# A nanobody against molybdopterin converting factor subunit 1

The nanobody covered a surface of bacterial molybdopterin converting factor subunit 1 made of hydrophobic strand residues, an arginine-bearing helix, a neighbouring loop and the C-terminal tail. All structures and outcomes here were computed, and none rests on a binding measurement.

Target: MIKVKLIYFSRIREVIGKSSEEISVKSKIVGDLIEELQDIGREYEVLKGKEFKVYFAVDQKLLTDLDSSICGAKEIAFFPPMTGG

Starting nanobody: QVQLQESGGGLVQPGGSLRLSCAASGDLSNIEALGWYRQSPGKQRELVATIFDDGDTFHVYSVKGRFTISRENAKNAWYLQMNSLKPEDTGVYYCHATFYGGRDSWGQGTQVTVSS

Here is the predicted structure of the unmutated complex.
Amino acid sequence: MIKVKLIYFSRIREVIGKSSEEISVKSKIVGDLIEELQDIGREYEVLKGKEFKVYFAVDQKLLTDLDSSICGAKEIAFFPPMTGG
Amino acid sequence: QVQLQESGGGLVQPGGSLRLSCAASGDLSNIEALGWYRQSPGKQRELVATIFDDGDTFHVYSVKGRFTISRENAKNAWYLQMNSLKPEDTGVYYCHATFYGGRDSWGQGTQVTVSS
Repeated sequence: MIKVKLIYFSRIREVIGKSSEEISVKSKIVGDLIEELQDIGREYEVLKGKEFKVYFAVDQKLLTDLDSSICGAKEIAFFPPMTGG
Repeated sequence: QVQLQESGGGLVQPGGSLRLSCAASGDLSNIEALGWYRQSPGKQRELVATIFDDGDTFHVYSVKGRFTISRENAKNAWYLQMNSLKPEDTGVYYCHATFYGGRDSWGQGTQVTVSS
């Protein structure tokens, strides 16, 4: 179990209903974390990126790969699109 | 469409400061995020900082404590205050805006060079 702070920005914050939370998780990569969060509540479906692309940062480092490690991370942030496409 | 124009780039010595400005023509009332990106020669464009429509900001780790993004609502403008500049900060800086609905706009870029 890893204790980590999750931070939600903009539309993601609105859908989840929290600006941040601290939780204990078993996941070791970002993609697994997103799936683990589905068990907490339906609002976390927004993180799967089906309505809009969701971006994330681990300890303020913006990453693109869902296989990115979260081991040892203190903070993970989630954002709506910040680049166009 | 919204058009963006950067200003404030230039040549500065290590440890110096610059303030970049982005001026927008057009309507920013439906913005989701305003940002600054940079591109060093031979590298991909990378995010530097973002300010969201609710005023929350995010800065990447490499600029934490040195750069500050801000917005001036009355002027349709946002800024990047860059302090304690390092040679690694050299690059072309682009302002960027995203809008609810998925549209975006990029500026043309302004050169920042940090060299003695």

Numbering runs sequentially along each chain and follows no antibody scheme. On the target, Phe9, Ala57 and Phe79 formed the hydrophobic patch, Arg11 and Arg13 lay in the helix, Gln60 and Leu62 in the loop, and Pro80 to Gly85 in the tail. Each mutant was built from, and compared with, the working design, meaning the best nanobody up to that point.

## CDR3 and the target's tail

The first mutant combined Thr50 to Val in CDR2 with Thr98 to Asn, Tyr100 to Arg and Asp104 to His in CDR3, and it scored above the start. Val50 kept threonine's contact with target Met82. Where Thr98 had only touched target Thr83, Asn98 also met Met82 and hydrogen-bonded to the backbone of Pro81 and Gly84. His104 settled against target Gly84, while Arg100 put a positive charge beside target Arg11. No single mutation could be credited, and all four were carried forward.

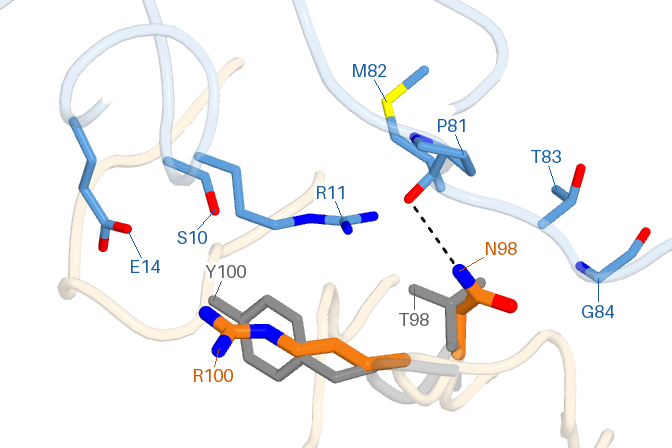
Thr98 to Asn and Tyr100 to Arg near target Arg11 and Pro81 to Gly84, with old side chains gray, new ones orange and target residues blue. In every panel, a dashed line is a polar contact in that particular model; the text follows the consensus of the predictions, so the two can differ.

Reverting Arg100 to Tyr and His104 to Asp improved predicted binding. Tyr100 lay against target Arg11 without the like-charge pairing, and Asp104 hydrogen-bonded to the backbone of target Gly84. Either could have helped. This became the working design, differing from the start only by Val50 and Asn98.

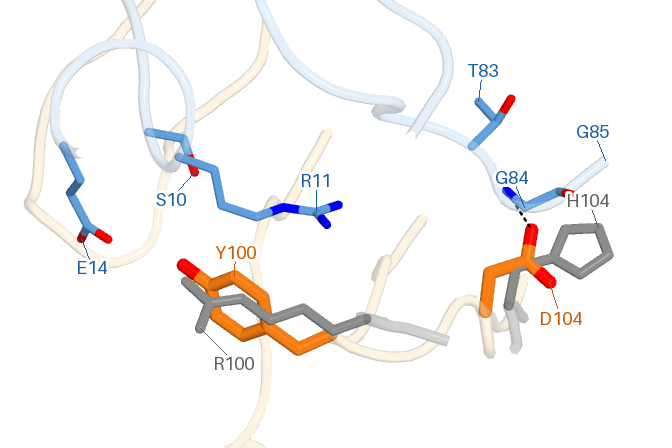
Arg100 to Tyr and His104 to Asp beside target Arg11, Thr83 and Gly84.

## The helix and the hydrophobic patch

With Glu32 to Leu in CDR1 and Tyr100 to Asn, predicted binding was weaker. Glu32 had formed a salt bridge with target Arg11, hydrogen-bonded to Ser10 and touched Pro80. Neither new residue held a lasting target contact, so the nanobody lost both of its holds on Arg11.

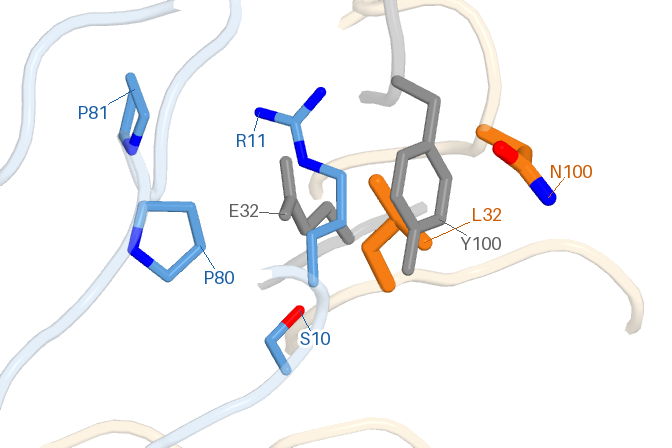
Glu32 to Leu and Tyr100 to Asn near target Ser10, Arg11 and Pro80.

Phe52 to Met in CDR2, together with Asn98 to Ser, ranked far lower. The Phe52 ring had rested among target Phe9, Ser10, Phe79, Pro80 and Met82, and Asn98 had bonded to the tail. The mutant could not be placed reliably on the target, so its contacts were unknown.

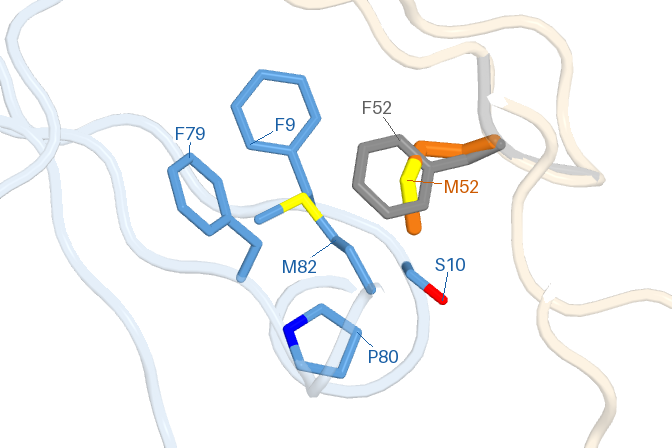
Phe52 to Met among target Phe9, Phe79 and Met82, with the mutant laid onto the earlier design's pose.

Glu32 to Asp, on its own, was predicted to be strongly deleterious. Aspartate kept the links to target Arg11 and Ser10 but no longer reached Pro80. Elsewhere, the nanobody's His59 and Asn98 lost hydrogen bonds to target Gln60 and Pro81. A side chain shorter by one carbon may have kept its salt bridge at the expense of the wider fit.

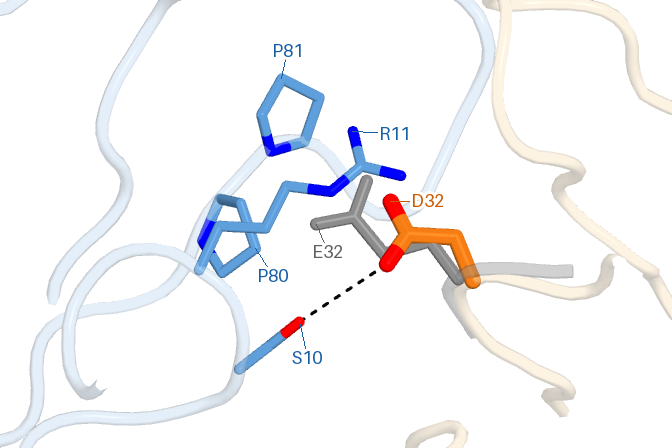
Glu32 to Asp beside target Ser10, Arg11 and Pro80.

A mutant carrying Glu32 to Asp, Val50 to Thr, Tyr100 to Arg and Asp104 to Glu scored far below the working design. Asp32 retained only the salt bridge to target Arg11, and Arg100 had no stable partner. Glu104 merely grazed the tail, losing the bond to target Gly84, while Thr50 still met Met82. Asp32 had already been costly alone, which left the others' share unclear.

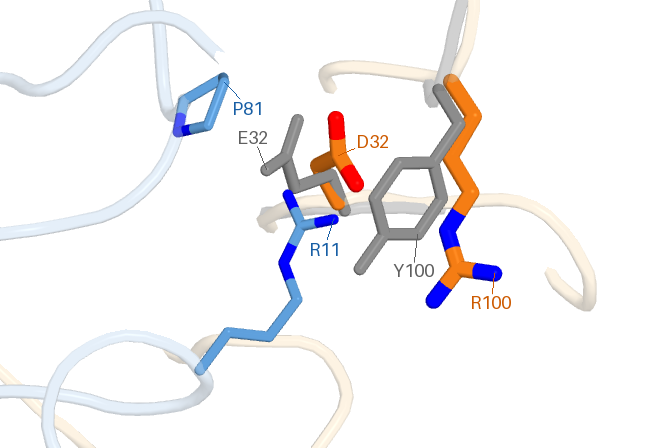
Glu32 to Asp and Tyr100 to Arg near target Arg11 and Pro81, with the old binder laid onto the new pose.

Predicted binding was greatly reduced by Phe52 to Leu with Asp53 to Asn, both in CDR2. No dependable binding geometry emerged. Since Asp53 had only brushed target Ser10, losing the broad contact of the Phe52 ring seemed the likelier cause.

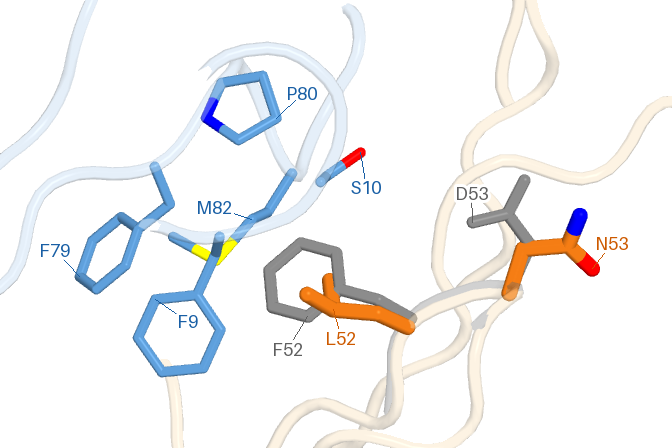
Phe52 to Leu and Asp53 to Asn near target Phe9, Ser10 and Phe79, with the mutant laid onto the earlier design's pose.

Pairing Phe52 to Leu with Asn98 to Tyr also ranked far lower, again with an uncertain placement. Leucine is hydrophobic but lacks a flat face to set against the target's phenylalanines. A bulky tyrosine beside the tail might have added to the cost.

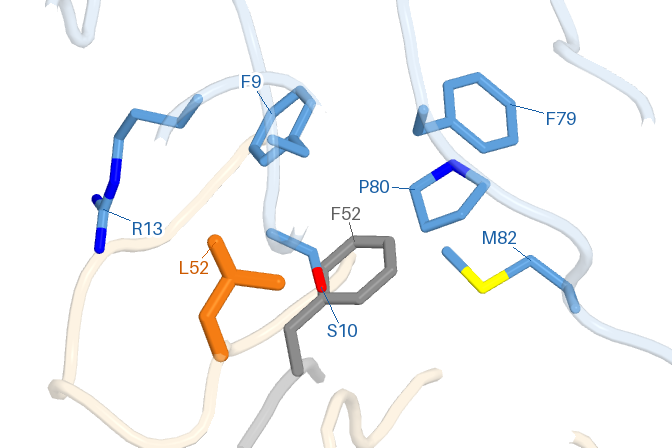
Phe52 to Leu among target Phe9, Phe79, Pro80 and Met82.

For Phe58 to Gln in CDR2, predicted binding was much weaker. The ring had covered target Phe9, Ala57, Gln60 and Phe79, and without it the complex could not be modelled with confidence. As a lone mutation, this suggested that a flexible polar amide was a poor cover for the patch.

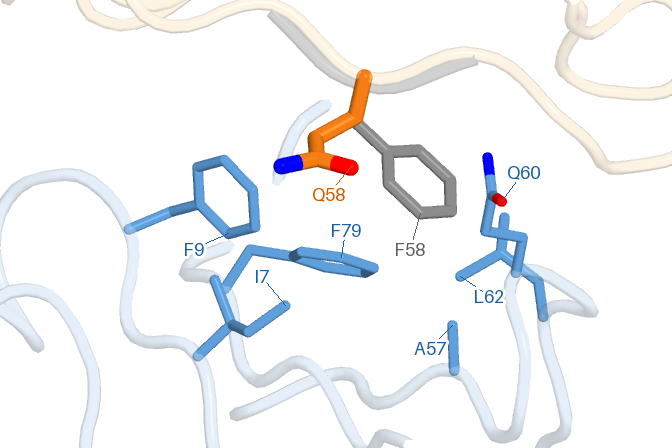
Phe58 to Gln near target Phe9, Ala57, Gln60 and Phe79, with the mutant laid onto the earlier design's pose.

## CDR2 and CDR3 around Arg13 and the tail

Val50 to Thr and Asp54 to Gly in CDR2, with Asn98 to Val and Gly102 to Asp in CDR3, scored below the working design. Gly54 gave up the salt bridge to target Arg13. Val98, like Thr50, touched target Met82, but its side chain could not hydrogen-bond to the tail. Asp102 made only marginal contact with target Arg11, apparently too little to compensate.

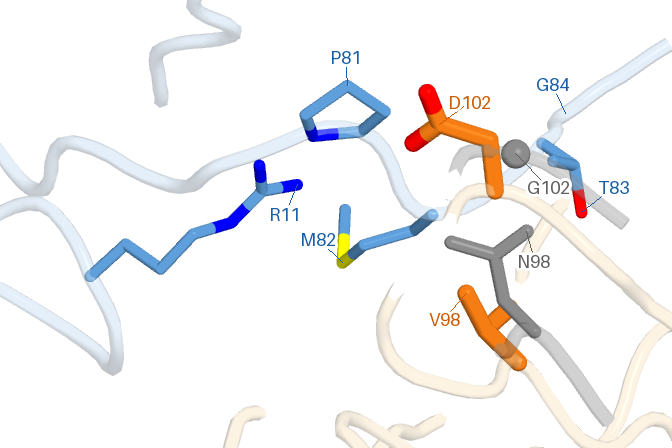
Asn98 to Val and Gly102 to Asp near target Arg11 and Pro81 to Gly84.

The combination of Phe52 to Tyr and Asn98 to Leu was predicted to be highly deleterious. Tyr52 kept most of the ring's neighbours but lost target Met82. Leu98 lay along target Pro81, Met82 and Thr83 without asparagine's hydrogen bonds. The added hydroxyl, the missing bonds or both could have been responsible.

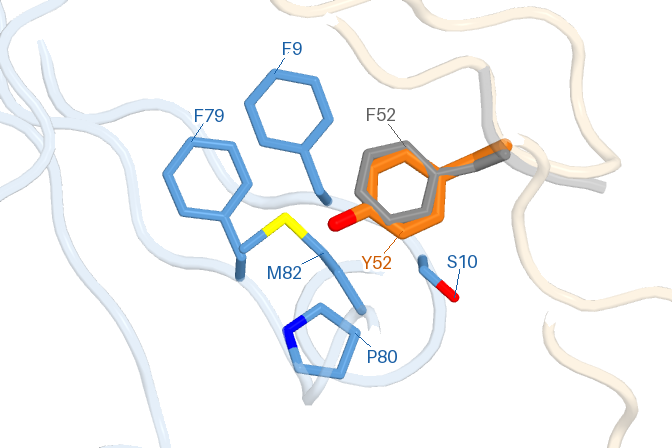
Phe52 to Tyr among target Phe9, Ser10, Phe79, Pro80 and Met82.

Asp53 to Glu with Asp56 to Thr, both in CDR2, ranked higher and became the working design. Thr56 stayed against target Phe9 but gave up a salt bridge to Arg13. Glu53 made no persistent contact, while the nanobody's Glu32 fitted more closely against target Ser10. The contacts did not clearly explain the gain, though an uncharged residue may have suited the edge of the Phe9 ring.

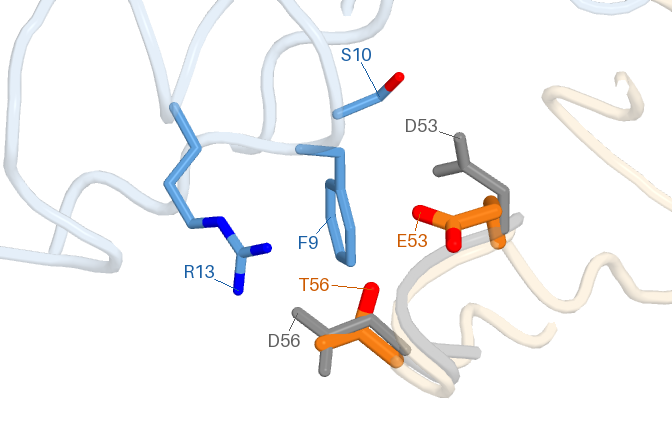
Asp53 to Glu and Asp56 to Thr near target Phe9, Ser10 and Arg13.

His96 to Phe in CDR3 sharply reduced predicted binding. Phenylalanine still touched target Thr83 but could not make histidine's hydrogen bond to the Met82 backbone, and the nanobody's Asn98 lost its bond to Pro81. A purely hydrocarbon ring probably sat poorly beside the tail's polar backbone.

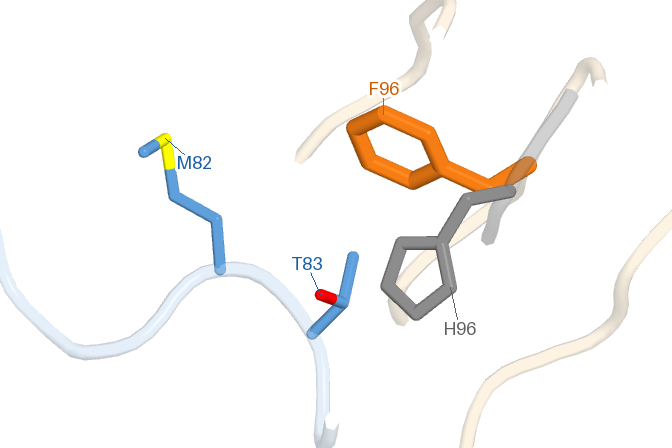
His96 to Phe beside target Met82 and Thr83.

## The patch, Arg11 and Pro81

The mutant with Phe58 to Met and Tyr100 to Asn scored far below the working design. It removed one ring from target Ala57, Gln60 and Phe79 and another from Arg11, and no trustworthy pose was found. An earlier Asn100 mutant had kept a defined pose, which pointed tentatively to position 58.

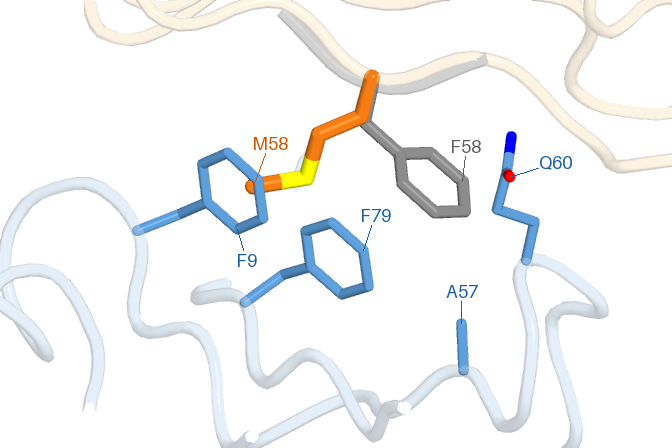
Phe58 to Met near target Ala57, Gln60 and Phe79, with the mutant laid onto the earlier design's pose.

Glu32 to Asp, repeated on the updated working design, gave much weaker predicted binding. The salt bridge to target Arg11 survived, but the Ser10 hydrogen bond and the close fit against Ser10, Arg11 and Pro80 did not. Reach evidently mattered as well as charge.

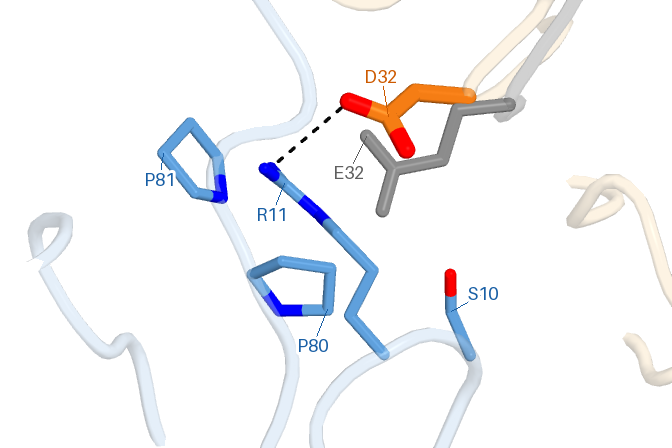
Glu32 to Asp next to target Ser10, Arg11 and Pro80.

Asn98 to His was predicted to be beneficial and was carried forward. Histidine preserved the hydrogen bond to the backbone of target Pro81 and the contacts with Met82 and Thr83. The nanobody's Phe58 gained contact with target Phe9, and its Asp104 with Thr83. The imidazole may have fitted the tail better while still bonding to it. His96 lost its bond to target Met82, so that bond alone was unlikely to explain the cost of Phe96.

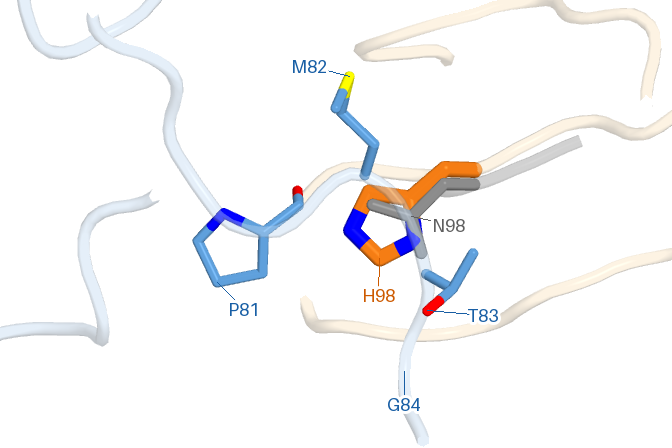
Asn98 to His alongside target Pro81 to Gly84.

Val50 to Thr with Tyr100 to Glu ranked much lower. Thr50 remained against target Met82, but Glu100 formed no lasting contact, although its charge complemented target Arg11. The nanobody's Glu32 and His98 also lost their hydrogen bonds to target Ser10 and Pro81. Removing the ring beside Arg11 was a plausible cause, though Thr50 could not be excluded.

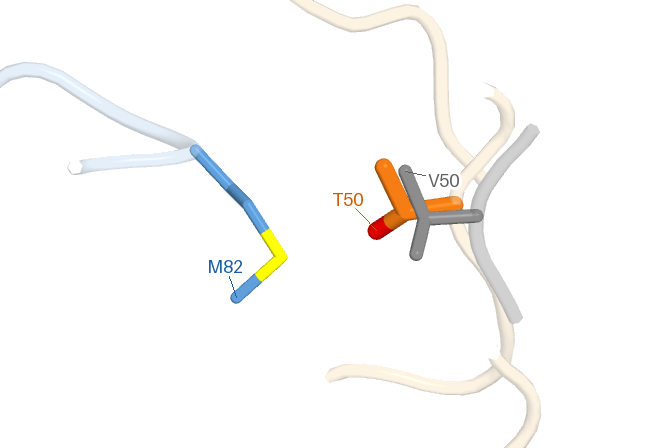
Val50 to Thr beside target Met82.

## CDR2 beside Ser10 and Arg13

Predicted binding was far weaker for Phe52 to Ala with Asp54 to Gln. These mutations removed the ring from the target's hydrophobic patch and the charge that had paired with its Arg13. The mutant's position on the target could not be established.

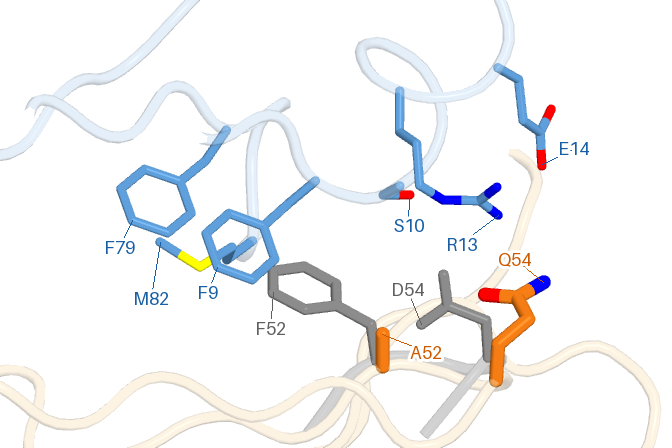
Phe52 to Ala and Asp54 to Gln near target Phe9, Arg13 and Phe79, with the mutant laid onto the earlier design's pose.

Asp54 to Glu with Tyr100 to Phe left predicted binding essentially unchanged, and the working design was retained. Glu54 traded the salt bridge for simple contact with target Arg13 and a hydrogen bond to the Ser10 backbone. Phe100 lay against target Arg11 as tyrosine had, suggesting that the hydroxyl was dispensable.

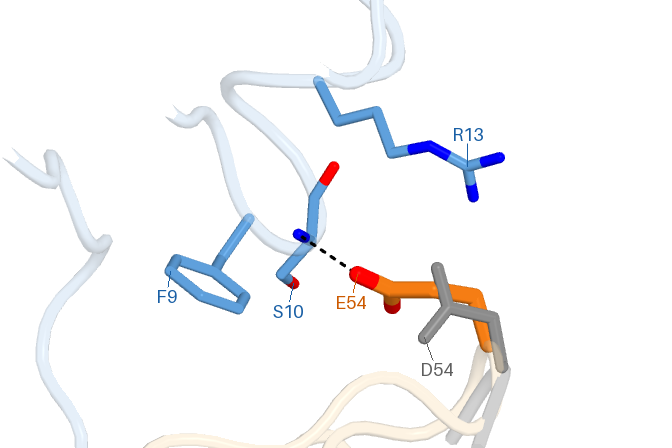
Asp54 to Glu near target Phe9, Ser10 and Arg13.

## What the target wants from a binder

The best design carried Thr50 to Val, Asp53 to Glu, Asp56 to Thr and Thr98 to His. It ranked far higher than the start, and its interface was predicted with confidence.

Final nanobody: QVQLQESGGGLVQPGGSLRLSCAASGDLSNIEALGWYRQSPGKQRELVAVIFEDGTTFHVYSVKGRFTISRENAKNAWYLQMNSLKPEDTGVYYCHAHFYGGRDSWGQGTQVTVSS

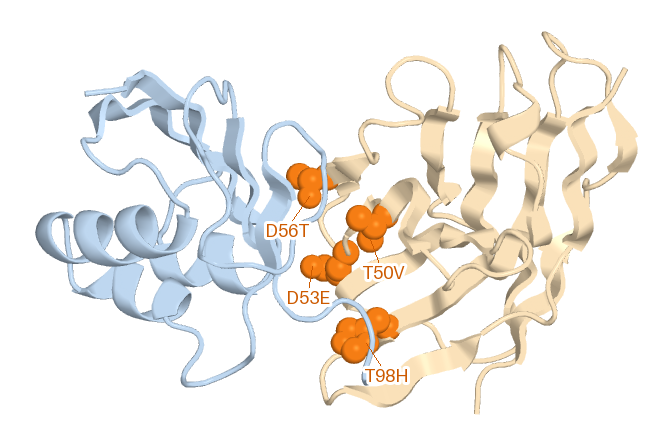
The whole final complex, with the target pale blue, the binder pale orange and side chains that differ from the start as orange spheres.

The predictions favored phenylalanine at nanobody positions 52 and 58, over the target's Phe9 and Phe79. Every mutant replacing either ring ranked far lower, although only Phe58 was changed alone. Valine at 50, against target Met82, was retained, but its effect was never isolated.

At the target's helix, the predictions favored the reach of Glu32 toward Ser10 and Arg11, and an aromatic ring at 100 against Arg11. Either acid appeared acceptable at 54, and position 56 did not need a salt bridge to Arg13. Along the target's tail, they favored polar residues, with histidine at 96 and 98 and aspartate at 104. The backbone bonds from the nanobody's His59 and Tyr61 to target Gln60 were present in the final design, but neither position was mutated.

The clearest things to avoid were shortening Glu32, making position 58 polar and putting phenylalanine at 96. Evidence from combined mutations also argued against replacing Phe52, using aliphatic residues at 98, or exchanging the ring at 100 for a charged or small polar side chain.